The target was phosphoserine phosphatase 1 from Mycobacteriales.

Target sequence: MPETPSPDSTSNHVTVALVRHGETDWNLEGRLQGSSDIPLNDEGRRQARDAGITLSAGSWNVLVSSPLVRAAETADIIGHVVGLTRSAAHDDLVERRFGHAEGLTGYEAWAYWPDGRYPGGESRADLAERGRRRLDLLAEDHRGRSVIAVAHGGVIRAILETIIGHPPPRISNAGISVVETDGTGWTVRTIDSVPVRRRRF

Starting nanobody (VHH) sequence, numbered sequentially: EVQLVESGGGLVQTGDSLRLSCAASGSTLYGDDPAWFRQAPGKQRELVARVLFYDKTDYADFAKVRFTISRDTAKQTVYLQMSSLRPEDTAVYYCAVMDDGDPYWGQGTQVTVSS

All structures and binding effects described here were predicted computationally rather than measured.

## Variant 1: F53W and V97M

Combining F53W in CDR2 with V97M in CDR3 lowered predicted affinity. The binder's Phe53 had rested against target Asn27 and Leu28, whereas the larger Trp53 lay against target Arg170 in a shifted pose. Met97 only grazed target Trp110, and binder Tyr30 gained contact with target Pro169. Leaving the Asn27 and Leu28 surface may have been costly, although the effects of the substitutions could not be separated.

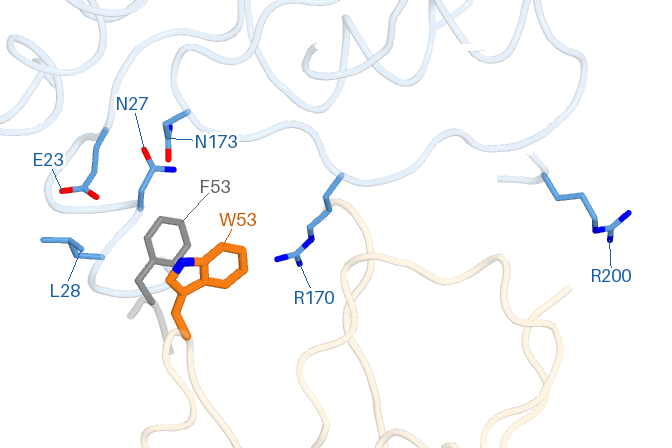
F53W is shown with the old side chain in gray, the new one in orange, and target residues including Asn27, Leu28 and Arg170 in blue. Throughout, dashed lines are the polar contacts of just the one model drawn; the text follows the consensus of the predictions, so the two can differ.

## Variant 2: Y54H and D99E

Predicted affinity fell with Y54H in CDR2 and D99E in CDR3. Binder Tyr54 had hydrogen-bonded to target Glu23 and packed against Glu23 and Leu28, but His54 made no lasting contact. The longer Glu99 kept the salt bridge to target Arg157 and the backbone hydrogen bond to Arg124, while losing the salt bridge to Arg124. The pose moved, bringing binder Arg50 against target Tyr107. Either substitution could have contributed to the decline.

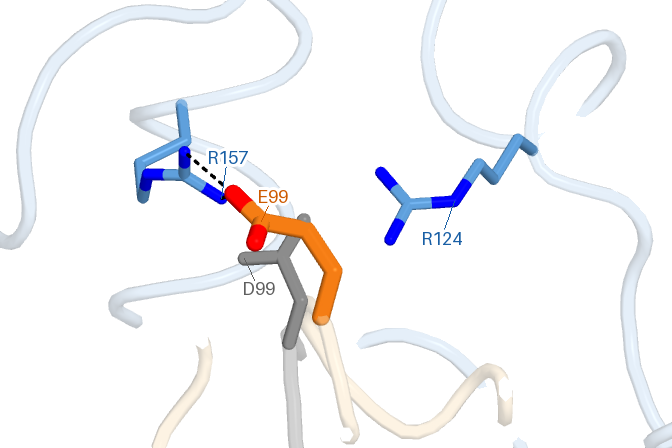
D99E is shown beside target Arg124 and Arg157.

## Variant 3: M98Y

The CDR3 substitution M98Y caused a large fall in predicted affinity. Tyr98 retained methionine's contact with target Gly106 and also reached Trp110. As the binder shifted, its Arg50 and Asp102 gained packing against target Tyr107 and Arg124, respectively. However, binder Asp32 lost its salt bridge to target Arg170, and binder Trp105 left target Trp110. Accommodating the bulky ring apparently cost more than the new contacts repaid.

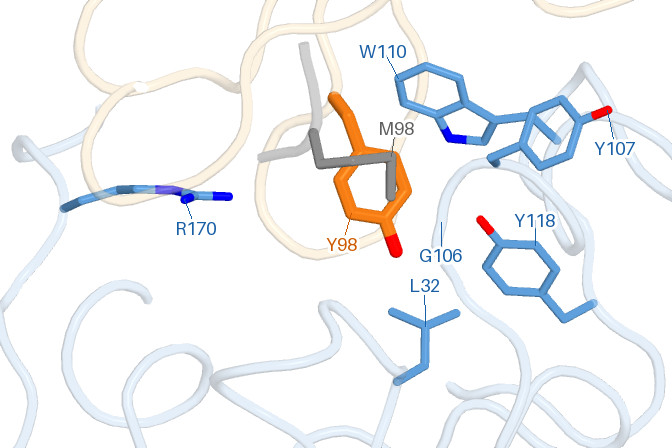
M98Y is shown with target Gly106, Tyr107, Trp110 and Arg170.

## Variant 4: D102N

With D102N in CDR3, predicted affinity fell sharply. Binder Asp102 had formed salt bridges with target Arg96 and Arg124. Asparagine, similar in size but neutral, offered only a hydrogen bond to Arg96 and packing against Arg124. The pose also changed, and binder Asp99 lost its backbone hydrogen bond to Arg124. The comparison suggested that negative charge mattered at this basic site.

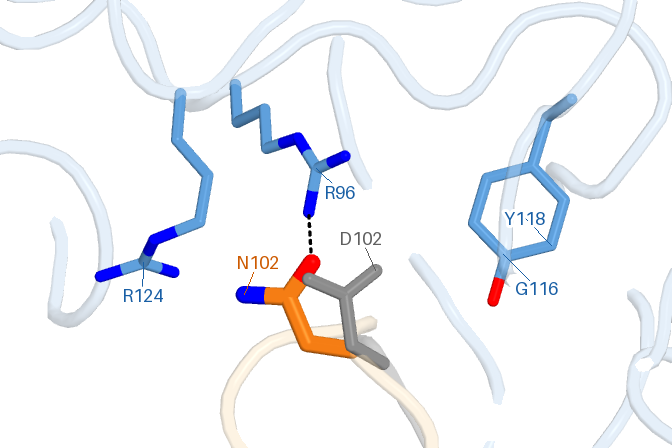
D102N is shown near target Arg96, Tyr118 and Arg124.

## Variant 5: F53Y

Predicted affinity rose with F53Y in CDR2. Tyr53 preserved the ring's packing against target Asn27 and Leu28 and added a hydrogen bond to target Asn173. The hydroxyl probably helped because it supplied a polar interaction without disturbing the existing fit. This variant replaced the starting design as the parent.

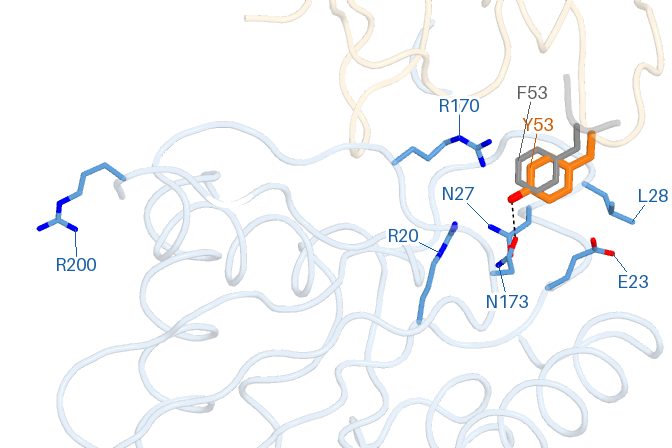
F53Y is shown with target Asn27, Leu28 and Asn173.

## Variant 6: G101N

Introducing G101N into CDR3 of the new parent greatly reduced predicted affinity. Binder Gly101 had made a backbone hydrogen bond to target Tyr118. The variant could not be placed reliably on the target, so no new contacts were available to explain the result. Glycine may have allowed a backbone conformation or close approach that asparagine could not.

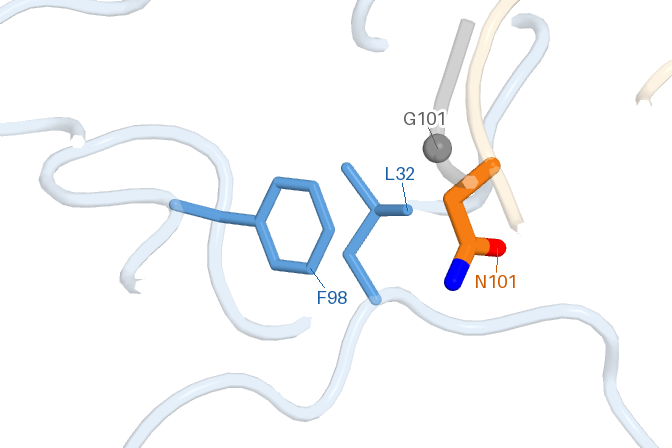
G101N is shown with target Leu32 and Phe98.

## Variant 7: Y54H

On its own, Y54H produced a steep drop in predicted affinity. The smaller His54 merely brushed target Leu28, giving up tyrosine's hydrogen bond and packing with target Glu23. The neighboring binder residue, Tyr53, also lost contact with target Asn27. Although aromatic and capable of hydrogen bonding, histidine seemed to lack the reach needed here.

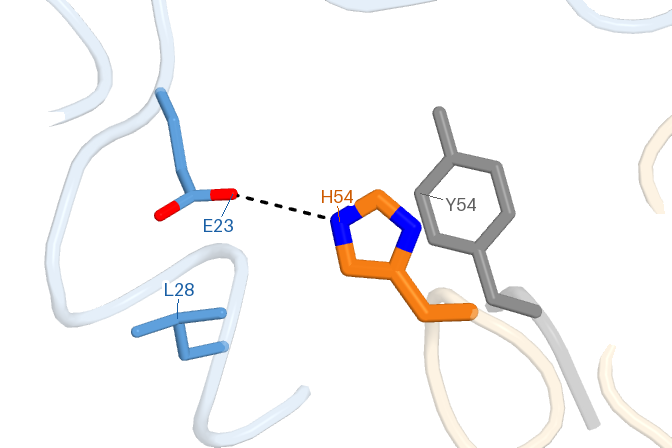
Y54H is shown near target Glu23 and Leu28, with the old binder superimposed on the new pose.

## Variant 8: D100K

Reversing a CDR3 charge through D100K lowered predicted affinity. Binder Asp100 had packed against target Gly154 and Arg157 and formed a salt bridge with the latter. Lys100 kept the backbone hydrogen bond to target Arg96, lay against Arg157 and Ala158, and found a new salt bridge partner in target Glu161. Its positive charge, however, sat close to target Arg124 and Arg157. Repulsion and loss of the original ion pair probably outweighed the gain.

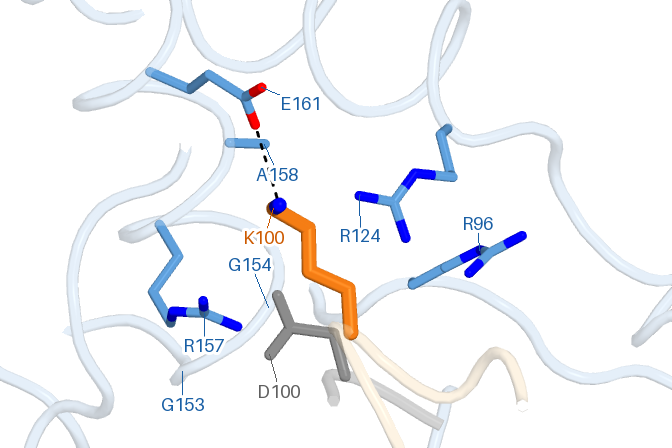
D100K is shown among target Arg96, Arg124, Arg157 and Glu161.

## Variant 9: Y54R and D102G

When Y54R in CDR2 was paired with D102G in CDR3, predicted affinity fell steeply. No dependable pose emerged, leaving the new contacts unknown. The substitutions removed both the tyrosine that engaged target Glu23 and Leu28 and the carboxylate that paired with target Arg96 and Arg124. Variants 4 and 7 had shown each position to be sensitive, so either change might have been damaging.

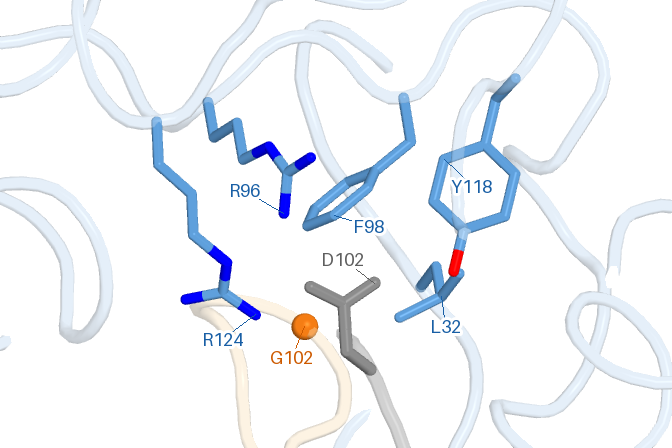
D102G is shown with target Arg96, Tyr118 and Arg124.

## Variant 10: L29F and Y53F

Together, L29F in CDR1 and Y53F in CDR2 reduced predicted affinity. Binder position 29 made no persistent target contact with either side chain. Phe53 still lay against target Asn27 and Leu28 but could not hydrogen-bond to Asn173, while binder Tyr30 gained packing against target Pro168 and Pro169. Removal of the hydroxyl was the likely cause, consistent with variant 5, though an effect of L29F could not be excluded.

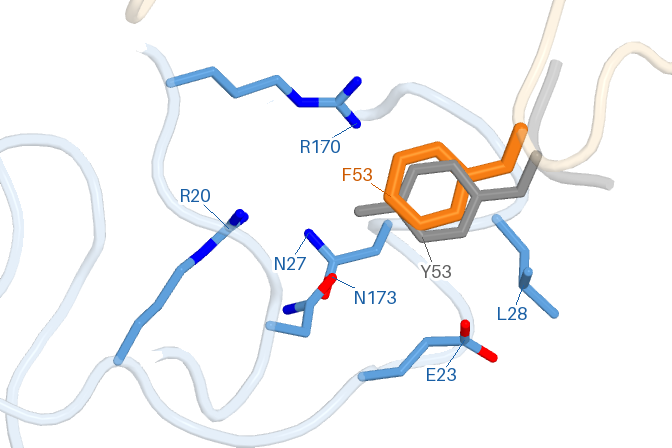
Y53F is shown beside target Asn27, Leu28 and Asn173.

## Variant 11: Y53W

A large fall in predicted affinity followed Y53W. Trp53 settled against target Arg20 and Arg170, abandoning the packing with Asn27 and Leu28 and the hydrogen bond to Asn173. Binder Asp32 also lost its salt bridge to Arg170. As in variant 1, the indole appeared too large for the site that a single ring had occupied.

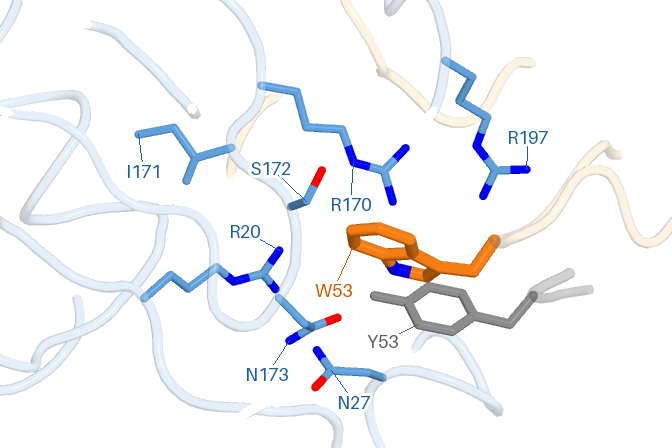
Y53W is shown with target Arg20, Asn27, Arg170 and Asn173.

## Variant 12: P103R

The CDR3 substitution P103R sharply lowered predicted affinity. Binder Pro103 had packed against target Trp110, whereas Arg103 made only glancing contact with Gly106, Tyr107 and Trp110. Elsewhere, binder Asp32 gained packing against target Arg170 and binder Tyr54 a hydrogen bond to target Gln47, but binder Asp100 left target Gly154. A long, charged side chain was probably a poor match for the aromatic surface around Trp110.

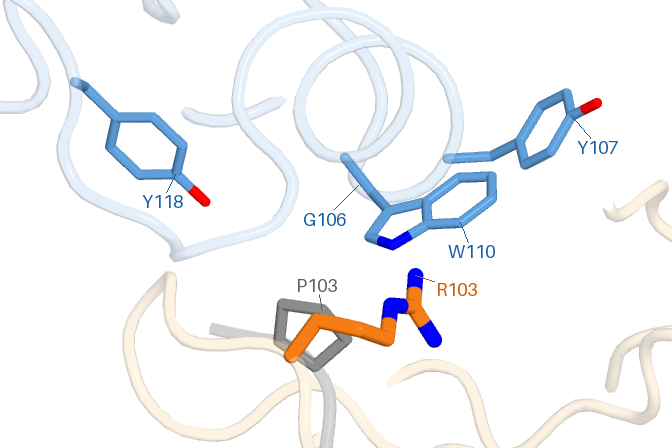
P103R is shown near target Gly106, Tyr107 and Trp110.

## Variant 13: Y54V

Predicted affinity dropped far below that of the parent with Y54V. The short, branched Val54 maintained none of tyrosine's interactions with target Glu23 and Leu28. Binder Tyr53 picked up a hydrogen bond to Glu23, but this evidently did not compensate. Together with the histidine result, this suggested that position 54 depended on tyrosine's combination of length, ring surface and hydroxyl.

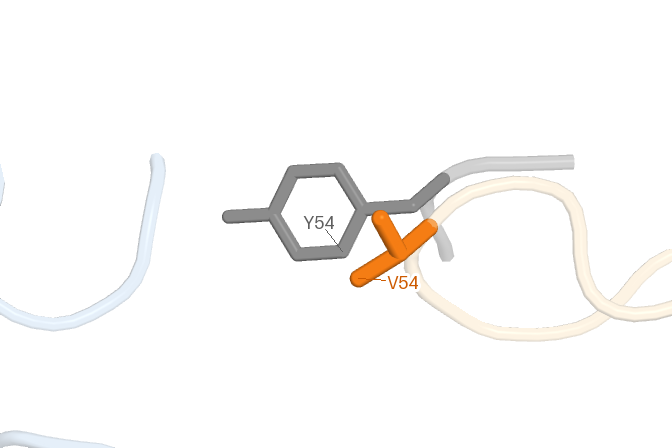
Y54V is shown with the old binder superimposed on the new pose and no target residue near enough to draw.

## Variant 14: M98D and P103V

Making M98D and P103V together in CDR3 raised predicted affinity. Where Met98 had simply rested on target Gly106, Asp98 hydrogen-bonded to that residue's backbone, packed against Gly106 and Tyr107, and made backbone hydrogen bonds to target Tyr107 and Arg170. Val103 kept proline's contact with target Trp110 and extended it to Gly106 and Tyr107. Binder Asp33 gained a salt bridge to Arg170, although binder Asp100 lost its backbone hydrogen bond to target Arg96 and its packing against Gly154 and Arg157.

A short polar residue and a compact hydrophobic one plausibly suited this mixture of accessible backbone and aromatic rings. Neither was tested alone, so the gain could be assigned only to the pair. Both were carried forward with F53Y as the new parent.

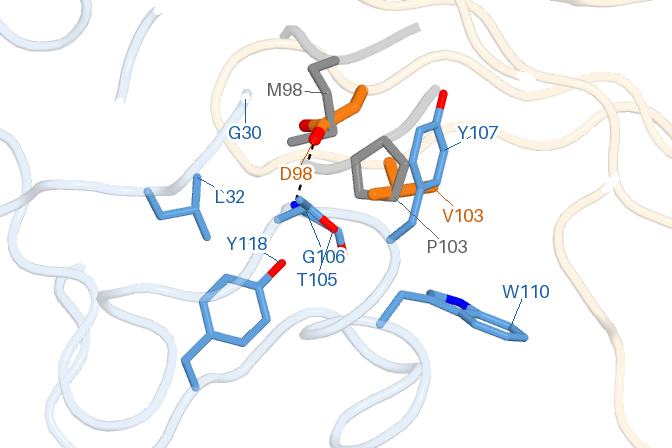
M98D and P103V are shown with target Gly106, Tyr107 and Trp110.

## Variant 15: D99T

Relative to this parent, D99T in CDR3 lowered predicted affinity. Binder Asp99 had formed a salt bridge with target Arg157, but neutral Thr99 only skimmed Arg124 and Arg157. Binder Asp98 also lost its packing against target Gly106, and binder Asp100 its salt bridge to target Arg170. The carboxylate may therefore have helped position the loop as well as attract the arginine.

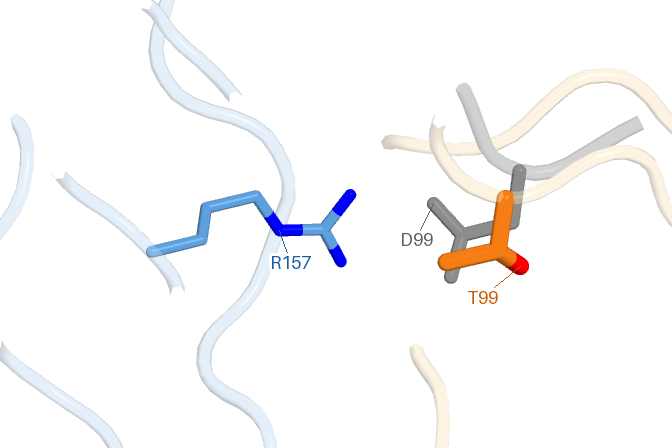
D99T is shown beside target Arg157.

## The resulting design and the target's preferences

The best design was variant 14, which carried F53Y, M98D and P103V. Its predicted affinity was far higher than that of the starting nanobody, and its interface was modelled with confidence.

Final sequence: EVQLVESGGGLVQTGDSLRLSCAASGSTLYGDDPAWFRQAPGKQRELVARVLYYDKTDYADFAKVRFTISRDTAKQTVYLQMSSLRPEDTAVYYCAVDDDGDVYWGQGTQVTVSS

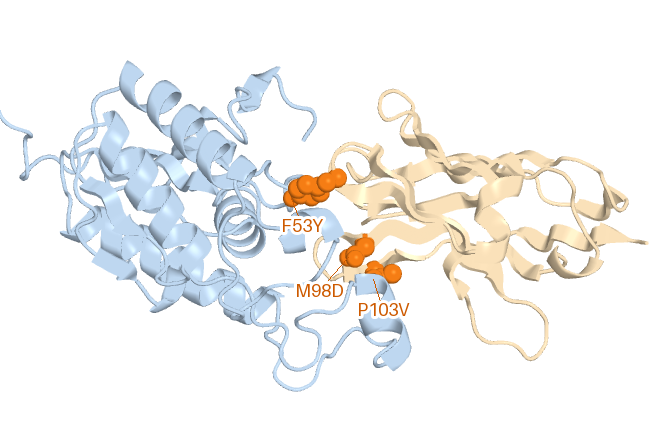
The whole final complex is shown with the target in pale blue, the binder in pale orange, and the side chains that differ from the start as orange spheres.

The predictions favored an acidic CDR3 facing the target's arginines. In the final model, binder Asp102 paired with target Arg96 and Arg124, Asp99 with Arg157, and Asp100 with Arg157 and Arg170. Glycine was preferred to asparagine at binder position 101, where the backbone bonded to target Tyr118. Around target Gly106, Tyr107 and Trp110, the favored binder combination was a short hydrogen-bonding Asp98 and a compact nonpolar Val103, supported by framework Phe37 and Trp105. In CDR2, tyrosine was preferred at both 53 and 54. These rings covered target Glu23, Asn27 and Leu28, with Tyr53 hydrogen-bonding to target Arg20 and Asn173, and Tyr54 to target Glu23 and Gln47.

The predictions disfavored neutralizing binder position 99 or 102, placing a positive charge at 100 or 103, and shortening the side chain at 54. They also disfavored bulkier rings, namely tryptophan at 53 and tyrosine at 98, whose new contacts came at the expense of established ones.